Student: The target is the ferrous iron transporter FeoA-like domain-containing protein from Bacillota. Its sequence: MSLCDLKLGEKAIIKYIDGDDKLAKRLLALGCIEGTEIQFKGVAPLGDPIIVNLRGFDLAIRKKDAKNIFLSV
The starting antibody, as heavy and light variable domains, each numbered straight along its own chain: VH: QVQLVQSGPEVKKPGASVKVSCKASGYTFTDYGISWVRQAPGQGLEWLGWIRPSDGETNYAQKFQGRVTMTTDTSTSTASMELRSLRSDDTAVYYCARLIQMFIIDEDGVPAGYFDPWGQGTLVTVSS VL: DIQMTQSPVSLSASVGDRVTITCRASQSIGFFLNWYQQKPGRAPKLLIYYASFLQTGGPSRFSGRGSETEFSLTISSLQPEDFATYYCQQGLGLFVTFGQGTKLEIK

Folding the sequences together gives this model.
């Protein structure tokens, strides 16, 4: 189950990130790693990016990257 | 229940200073910014600035630069705004509000934000 | 400095009407436009964030749309509790600007 599969308002825990090194490094810099709780808030007006809440701030992630962020159920 | 509860009304003379406090509850205080907005009687909303409690960083609207100081006390989850050299046109309701900011993956873009929730407001009256 | 211009400044409408309020930015702000409702004597309340996201617990009759420089707030069937002043707000970057407000009154 990836970040793209969450429904509005659902919360989940990041299990791992399966993407290129640039994505992983950017997410690490924001504290967005395994064990981070994330809440789906919606999709921007044109259908991309998706918007999630991490503790403390909102994060806009393009769908192409979000499909590489895998969640614990 | 995220709440911001502000200090009571103030009456001041021109040239004085006022300090308005804002106590936060129901969330981790250092996770979010605090913004200050005022509304003069019968007028719209005017932003004064924001503060980030985690490191004390501030950003003031140009109009208030030099007259406003924003601080936080993380041990009491309290934000404060001091406005100096008061004039009669500083008479307004002063609000604190929690600032939610957004960051965009793949861009070094400037963050964006909105306010939720707002405090109940503090009337500051400046009269001679 | 990004100027936010709301239209109309005031509006009279009846319960059940469909109402649209507009907000225009002096330069592009993407989708970073928020809407607040304020009733007399009360603090503003977040209604719509990021142009189109309804705040949790907000009535579904409210919707937002737009991007870049032109935005609107629509109430599909006006209710008595919707008579208030509505403010748009841009928060792109370090600085914040509000529109001048739209007062919605009962006809």
């Amino acid at each position: 189950m990836s970040l793209c599969d969450l429904k509005l308002g659902e919360k989940a825990i990041i299990k791992y990130i399966d993407g290129d090194d640039k994505l992983a490094k950017r997410l690490l810099a924001l504290g967005c790693i395994e064990g981070t709780e994330i809440q789906f808030k919606g999709v921007a007006p044109l259908g991309d990016p998706i918007i999630v809440n991490l503790r403390g701030f909102d994060l806009a992630i393009r769908k192409k990257d979000a499909k590489n962020i895998f969640l614990s159920v | 229940q995220v709440q911001l509860v502000q200090s009571g009304p103030e009456v001041k003379k021109p040239g004085a200073s006022v300090k308005v406090s804002c106590k936060a509850s129901g969330y981790t205080f250092t996770d979010y910014g605090i913004s200050w907005v005022r509304q003069a009687p019968g007028q719209g909303l005017e932003w004064l600035g924001w503060i980030r409690p985690s490191d004390g960083e501030t950003n003031y609207a140009q109009k208030f630069q030099g007259r406003v100081t924003m601080t936080t006390d993380t041990s009491t989850s309290t934000a404060s705004m001091e406005l100096r050299s008061l004039r009669s046109d500083d008479t307004a309701v002063y609000y604190c509000a929690r600032l939610i900011q957004m960051f965009i993956i793949d861009e070094d873009g400037v963050p964006a934000g909105y306010f939720d929730p707002w405090g109940q407001g503090t009337l500051v009256t400046v009269s001679s | 400095d990004i100027q936010m211009t709301q239209s109309p400044v005031s509006l009279s409408a009846s319960v059940g009407d469909r109402v649209t309020i507009t907000c225009r930015a002096s330069q592009s702000i993407g989708f970073f436009l928020n809407w607040y409702q304020q009733k007399p004597g009360r603090a503003p309340k977040l209604l719509i964030y990021y142009a189109s996201f309804l705040q949790t617990g907000g009535p579904s009759r409210f919707s937002g749309r737009g991007s870049e420089t032109e935005f609107s707030l629509t109430i599909s069937s006006l209710q008595p509790e919707d008579f208030a002043t509505y403010y748009c707000q841009q928060g792109l970057g370090l600085f914040v600007t509000f529109g001048q407000g739209t007062k919605l009154e009962i006809k």

Tutor: Keep one thing in mind throughout: the structures and the binding outcomes we discuss are all computed, and none has been measured.

Student: The first mutant carries two heavy-chain mutations in CDR-H3, Met102Ile and Ile105Leu. Met102 packs on the target's Ile51, Asp58 and Ala60. Ile105 packs on the target's Arg26, Leu27, Leu59 and Ile61, and its backbone hydrogen-bonds with that of Ala60. If these were the only differences from the starting design, would binding remain the same?

Tutor: No, it is predicted to increase, so Ile102 and Leu105 are both carried forward. Ile102 now packs on the target's Ile51, Asp58 and Leu59. Leu105 keeps its backbone pairing with Ala60 and still packs on Arg26, Leu27 and Ile61, while its backbone gains a hydrogen bond to Arg26. That extra bond may help, but the mutations came together, so neither can claim the gain.

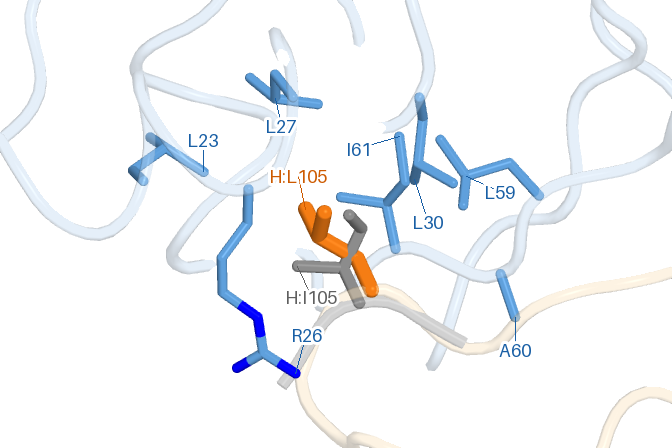
Heavy Ile105Leu, with the old side chain in gray, the new one in orange, and the target's Leu23, Arg26, Leu27, Leu30, Leu59, Ala60 and Ile61 in blue. These views use one predicted model apiece and draw its polar contacts as dashes; the text counts only contacts that most of the models share.

Student: Next is light Tyr50Trp, in CDR-L2. Tyr50 packs on the target's Ile51 and Asp58 and also hydrogen-bonds to Asp58. Is this mutant a poorer binder than the best design so far?

Tutor: Yes, a much poorer one by prediction, so Tyr50 stays. The model can't place Trp50 with any confidence, which leaves no new contacts to read. Tryptophan is bulkier than tyrosine and lacks its hydroxyl, so a poor fit or a lost hydrogen bond is a reasonable guess, but only a guess.

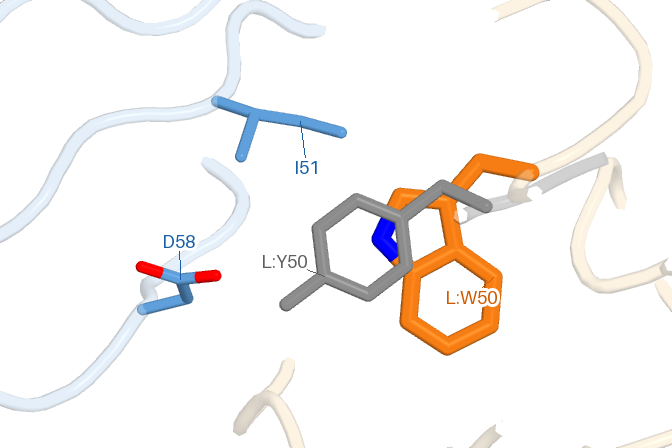
Light Tyr50Trp beside the target's Ile51 and Asp58.

Student: Now a heavy-chain pair in CDR-H3: Phe103Arg with Glu107Pro. Phe103 packs on the target's Phe57, and its backbone pairs with Asp58 and Ala60. Glu107 makes a backbone hydrogen bond to the target's Arg26. I'm worried the pair might wreck binding. Should I be?

Tutor: Yes, binding is predicted to worsen, and neither mutation is kept. Arg103 still packs on Phe57 and keeps both backbone pairings. Pro107 only grazes Arg26, and the hydrogen bond there is gone. That loss may contribute, but so may swapping an aromatic ring for a charged chain at 103. This mutant can't separate the two.

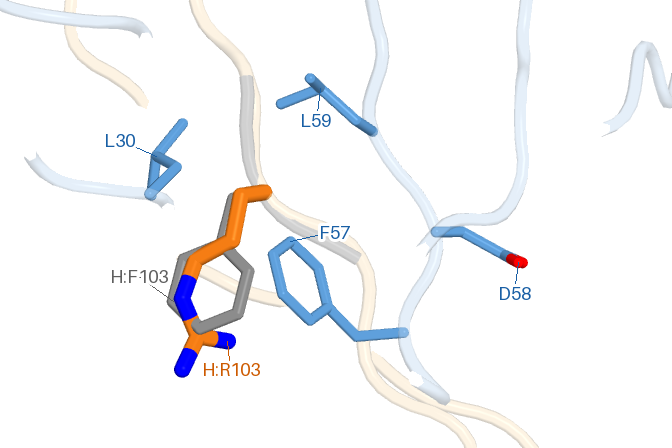
Heavy Phe103Arg with the target's Leu30, Phe57, Asp58 and Leu59.

Student: Heavy Asp108Glu is a single mutation, also in CDR-H3. Asp108 forms a salt bridge with the target's Arg26. What is the binding consequence?

Tutor: Enhanced binding, according to the prediction, and Glu108 joins the best design so far. Oddly, Glu108 holds no lasting contact with the target, so the salt bridge disappears. Elsewhere, light Phe31 gains packing on the target's Pro49. The charge is unchanged and the side chain is only slightly longer. The contacts don't really explain why this mutant comes out ahead.

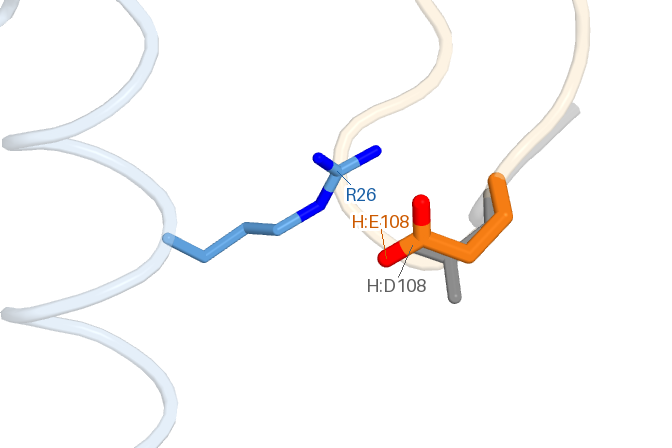
Heavy Asp108Glu near the target's Arg26.

Student: Then heavy Gln101Asn, near the start of CDR-H3. Gln101 pairs with the target's Asp58, backbone to backbone. If this were the only change to the best design so far, would binding remain the same?

Tutor: No, it is predicted to decrease, so Gln101 remains. Asn101 keeps the same backbone pairing with Asp58. The visible loss is at a distance, where heavy Asp31 no longer packs on the target's Arg55. Asparagine is shorter than glutamine, but nothing in the contacts links that directly to the result.

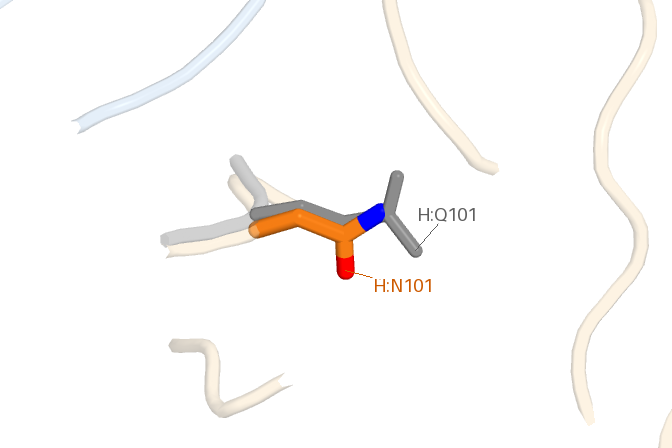
Heavy Gln101Asn, with no target residue close enough to be drawn.

Student: Heavy Tyr32Leu moves us to CDR-H1. Tyr32 packs on the target's Gly56. Is the leucine mutant a poorer binder than the best design so far?

Tutor: Yes, a poorer binder by prediction, and Tyr32 stays. Leu32 actually packs on both Gly56 and Phe57, and heavy Ile102 picks up Ala60. Against that, heavy Asp31 loses its packing on Arg55. Leucine has neither the aromatic ring nor the hydroxyl of tyrosine, which may matter here, though a simple tally of contacts wouldn't have told you so.

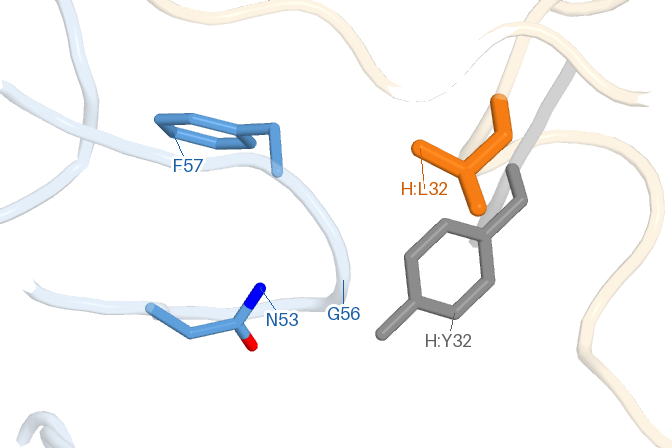
Heavy Tyr32Leu with the target's Asn53, Gly56 and Phe57.

Student: Light Tyr49Ala is a framework mutation. Tyr49 packs on the target's Lys41, and alanine removes nearly the whole side chain. I'm worried that might wreck binding. Should I be?

Tutor: No, the prediction is that it leaves binding about where it was. With no gain to carry forward, the best design so far keeps Tyr49. Ala49 has no lasting contact with the target, but heavy Tyr114 gains a hydrogen bond to the target's Asp58. That may make up for the lost packing.

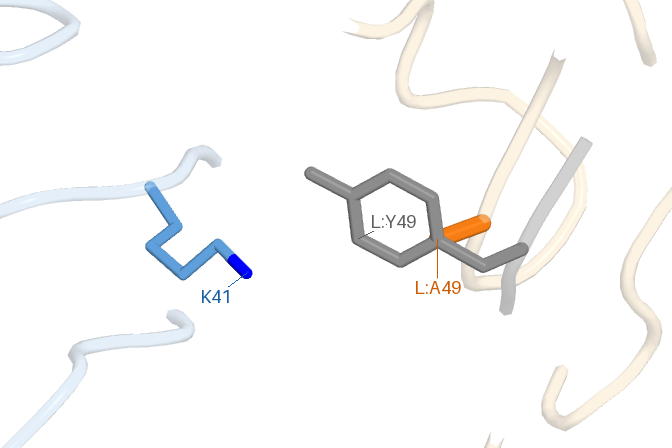
Light Tyr49Ala beside the target's Lys41.

Student: Heavy Gln101Asn returns, this time with heavy Glu107Asp. Gln101 has its backbone pairing with the target's Asp58, and Glu107 has no lasting contact in the best design so far. What does the pair do to binding?

Tutor: Reduced binding is predicted, and neither mutation is kept. Asn101 again holds the backbone pairing, and Asp107 touches the target no more than Glu107 did. Heavy Thr28 gains a hydrogen bond to the target's Arg55, while heavy Asp31 loses its packing there. Gln101Asn was already unfavorable by itself, so it may account for the drop. What Glu107Asp adds can't be read from this mutant.

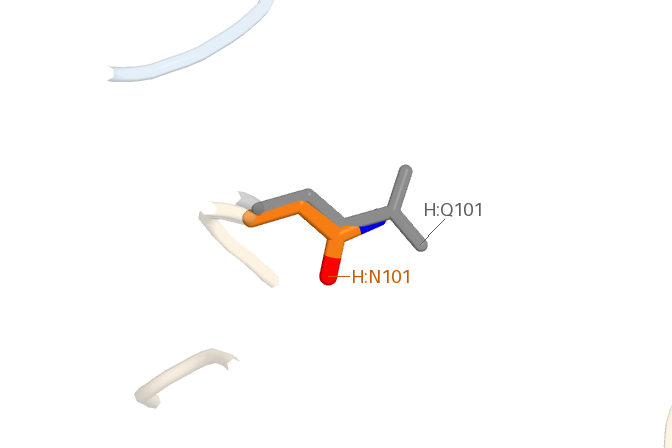
Heavy Gln101Asn as placed in the double mutant, with no target residue close enough to be drawn.

Student: Back to CDR-L2 for light Tyr50Lys. Tyr50 packs on the target's Ile51 and Asp58 and hydrogen-bonds to Asp58. Lysine could, in principle, pair with that acid. Would binding remain the same if this were the only change?

Tutor: No, it is predicted to decrease sharply, so Tyr50 stays again. The model has no confident placement for Lys50, so we can't tell whether it ever reaches Asp58. Lysine brings a charge and loses the aromatic ring. The likeliest reading is that a possible charge pair doesn't replace what tyrosine does here.

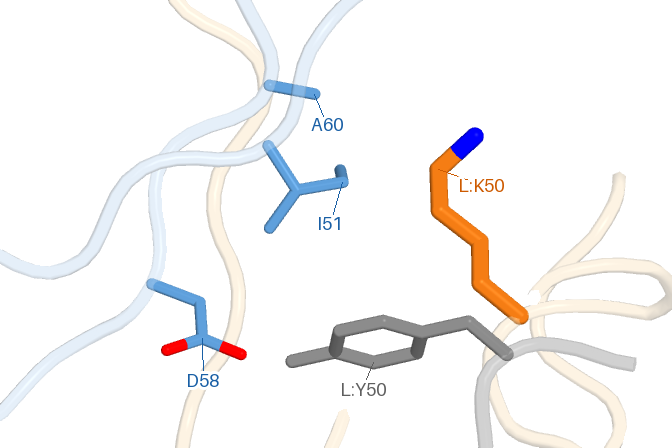
Light Tyr50Lys with the target's Ile51, Asp58 and Ala60.

Student: Light Phe53Gly is in the same loop. Phe53 packs on the target's Lys41, Gly42, Val43 and Ile51. Is the glycine mutant a poorer binder than the best design so far?

Tutor: Yes, a poorer binder by prediction, and Phe53 remains. Gly53 makes no lasting contact with the target, and heavy Asp31 also loses its packing on Arg55. The probable reason is simple: glycine has no side chain to cover that largely nonpolar patch.

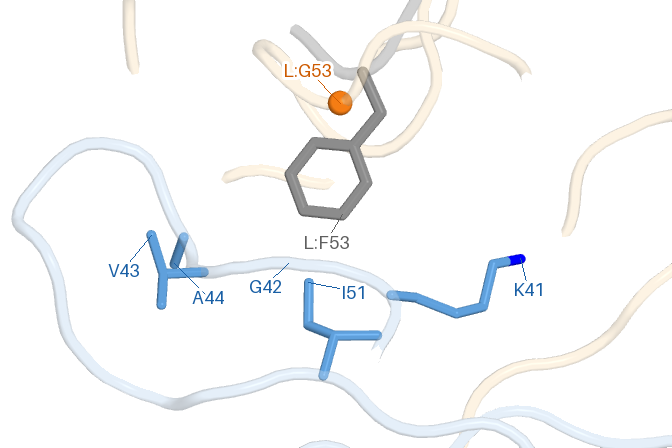
Light Phe53Gly with the target's Lys41, Gly42, Val43, Ala44 and Ile51.

Student: The next mutant pairs heavy Asp31Phe, in CDR-H1, with light Ser52Gly, in CDR-L2. Asp31 packs on the target's Arg55 and Gly56 and forms a salt bridge with Arg55. Ser52 just brushes the target's Pro45. I'm worried this might wreck binding. Should I be?

Tutor: Somewhat: binding is predicted to worsen, and both original residues stay. Phe31 still packs on Arg55 and Gly56, but it has no negative charge, so the salt bridge is gone. Gly52 has no lasting contact. Losing the salt bridge is the more visible change, though the pairing of mutations leaves the blame unsettled.

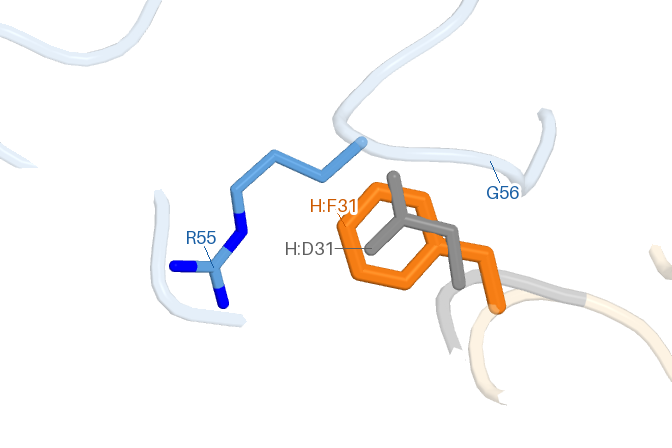
Heavy Asp31Phe with the target's Arg55 and Gly56.

Student: Another pair: heavy Glu57Lys, in CDR-H2, and light Phe53Val, in CDR-L2. Glu57 has no lasting contact with the target. Phe53 packs on the target's Lys41, Gly42, Val43 and Ile51. How would you sum up the effect on binding?

Tutor: Enhanced binding, by prediction, and both Lys57 and Val53 are carried forward. Val53 packs on Gly42, Val43, Ala44 and Ile51, while Lys57 still touches nothing on the target. Heavy Tyr32 gains a hydrogen bond to Asn53, heavy Leu105 gains packing on Leu59, and heavy Tyr114 gains a hydrogen bond to Asp58. Light Phe31, however, lets go of Ala44, Pro49 and Ile51. The smaller valine may allow a better overall fit, but the credit can't be divided between the two mutations.

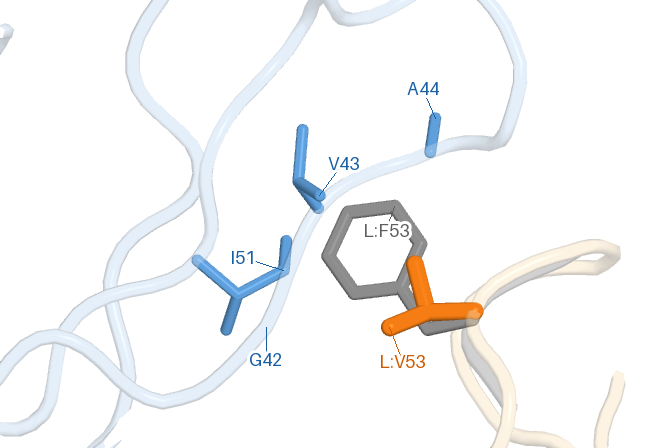
Light Phe53Val, the old binder laid onto the new pose, with the target's Gly42, Val43, Ala44 and Ile51.

Student: Now heavy Glu107Trp, in CDR-H3, with light Val53Ile. Glu107 only skims the target's Arg26, and Val53 packs on the target's Gly42, Val43, Ala44 and Ile51. If these were the only differences from the best design so far, would binding remain the same?

Tutor: No, it is predicted to decrease by a wide margin, so neither is kept. Trp107 has no lasting contact, and Ile53 packs only on Gly42 and Ile51. Heavy Ile102 gains Leu59 and Ala60, and heavy Phe103 gains Leu30. The losses include the hydrogen bond from heavy Tyr32 to Asn53 and the packing of heavy Leu105 on Leu59. A bulky tryptophan may disturb the loop, but the isoleucine could be at fault too.

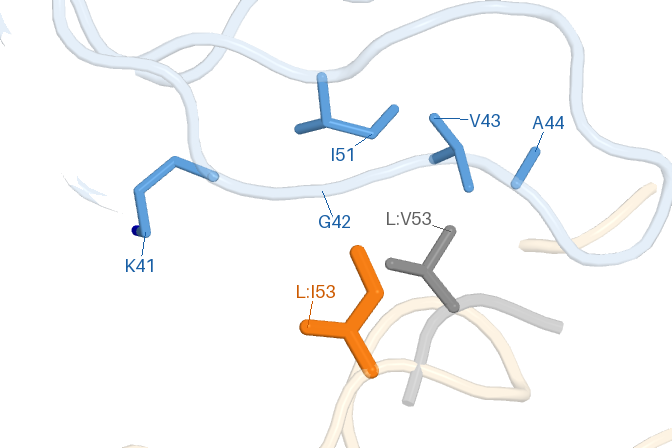
Light Val53Ile as placed in the double mutant, with the target's Lys41, Gly42, Val43, Ala44 and Ile51.

Student: Light Val53Ile by itself, then. Val53 has the same packing on the target's Gly42, Val43, Ala44 and Ile51. Is this mutant a poorer binder than the best design so far?

Tutor: Yes, a poorer binder by prediction, though the drop is smaller than for the pair, and Val53 stays. So isoleucine is unfavorable unaided, and Glu107Trp probably adds harm of its own. Ile53 packs only on Gly42. Light Phe31 regains Ala44, Pro45 and Pro49, but heavy Leu105 loses Leu59, light Tyr49 loses Ile51 and light Tyr50 loses Ala60. The extra carbon seems to cost more packing than it brings.

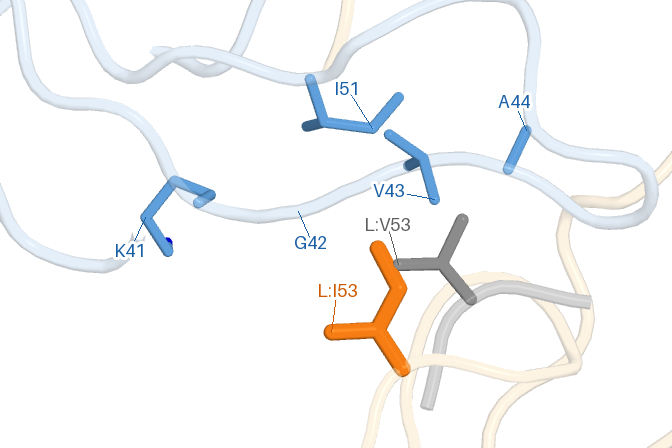
Light Val53Ile as a single mutation, with the target's Lys41, Gly42, Val43, Ala44 and Ile51.

Student: Two more in CDR-H3 together: heavy Ile100Arg and heavy Phe103Tyr. Ile100 barely reaches the target's Lys41 and Asp58. Phe103 packs on the target's Phe57, with backbone pairings to Asp58 and Ala60. I'm worried this might wreck binding. Should I be?

Tutor: Yes, binding is predicted to worsen greatly, and both mutations are dropped. Arg100 does form a salt bridge with Asp58, but it also sits near Lys41, which has the same charge. Tyr103 keeps every contact Phe103 had. Heavy Tyr32 loses its hydrogen bond to Asn53, and heavy Ile102 trades Ile51 for Leu59 and Ala60. Repulsion from Lys41 is a plausible contributor, but the pair hides which mutation does the damage.

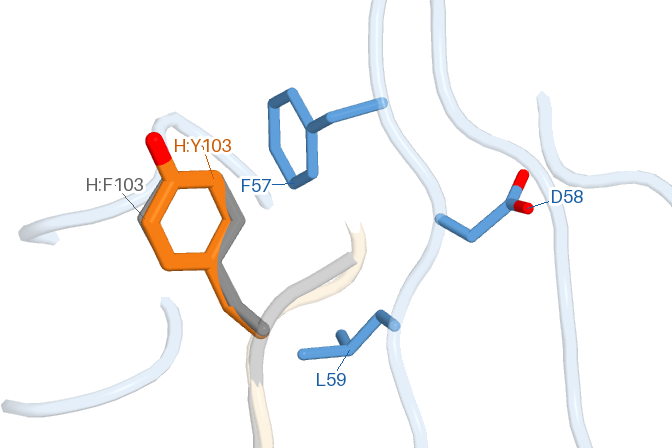
Heavy Phe103Tyr with the target's Phe57, Asp58 and Leu59.

Student: And light Tyr49Arg, at the framework position where alanine was tried. Tyr49 now packs on the target's Lys41 and Ile51. What happens to binding?

Tutor: Strongly reduced binding is predicted, so Tyr49 stays. The Arg49 side chain hydrogen-bonds to the backbone of Lys41 but places its positive charge close to that lysine's. Heavy Tyr32 loses Asn53, heavy Leu105 loses Leu59 and heavy Tyr114 loses its hydrogen bond to Lys41. Since alanine was tolerated here, the added charge or bulk looks like the problem, more than the missing ring.

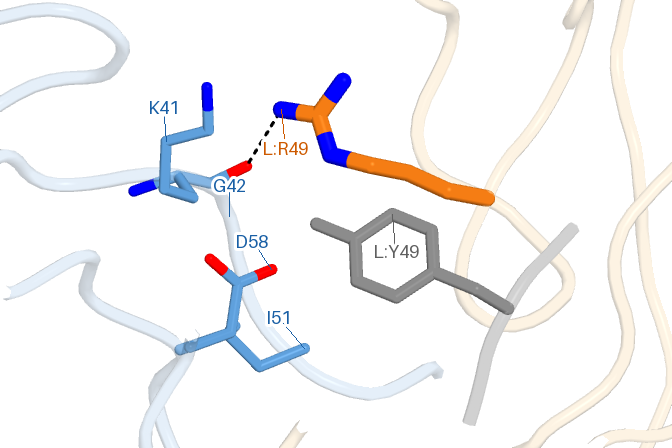
Light Tyr49Arg with the target's Lys41, Gly42, Ile51 and Asp58.

Student: Which design is the best overall, then?

Tutor: The one with heavy Glu57Lys, Met102Ile, Ile105Leu and Asp108Glu and light Phe53Val. It is predicted to bind far better than the start, on a moderately confident modelled interface. Its sequence: VH: QVQLVQSGPEVKKPGASVKVSCKASGYTFTDYGISWVRQAPGQGLEWLGWIRPSDGKTNYAQKFQGRVTMTTDTSTSTASMELRSLRSDDTAVYYCARLIQIFILDEEGVPAGYFDPWGQGTLVTVSS VL: DIQMTQSPVSLSASVGDRVTITCRASQSIGFFLNWYQQKPGRAPKLLIYYASVLQTGGPSRFSGRGSETEFSLTISSLQPEDFATYYCQQGLGLFVTFGQGTKLEIK

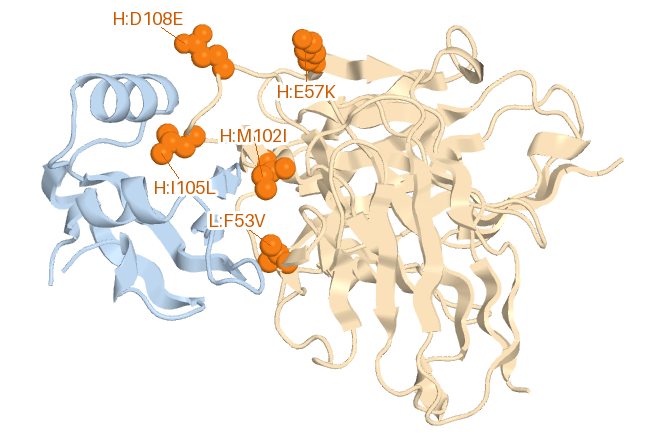
The whole final complex, with the target in pale blue, the binder in pale orange, and the side chains that differ from the start as orange spheres.

Student: So what does this target want from a binder?

Tutor: The predictions favor a CDR-H3 that runs along the target's Asp58 to Ala60 with backbone pairings, and puts nonpolar side chains at heavy 102 and 105 against Ile51, Leu27 and Ile61. Isoleucine and leucine do well there, though they arrived together. Keep Gln101, since asparagine lost out alone. Phe103 is the safer choice, but arginine and tyrosine were tried only in pairs. Glu108 beat aspartate for reasons the contacts don't show.

In CDR-H1, keep Tyr32, and an acid at 31 to meet Arg55, though the evidence on 31 comes from a pair. In the light chain, Tyr50 looks hardest to replace: tryptophan and lysine both failed badly in the predictions. Position 53 wants a nonpolar side chain of the right shape. Valine is in the best design, although it came with Lys57; glycine and isoleucine each lowered predicted binding. Position 49 can spare its ring but not take an arginine. Above all, be wary of adding positive charge near Lys41, and don't count on a new salt bridge to pay for it.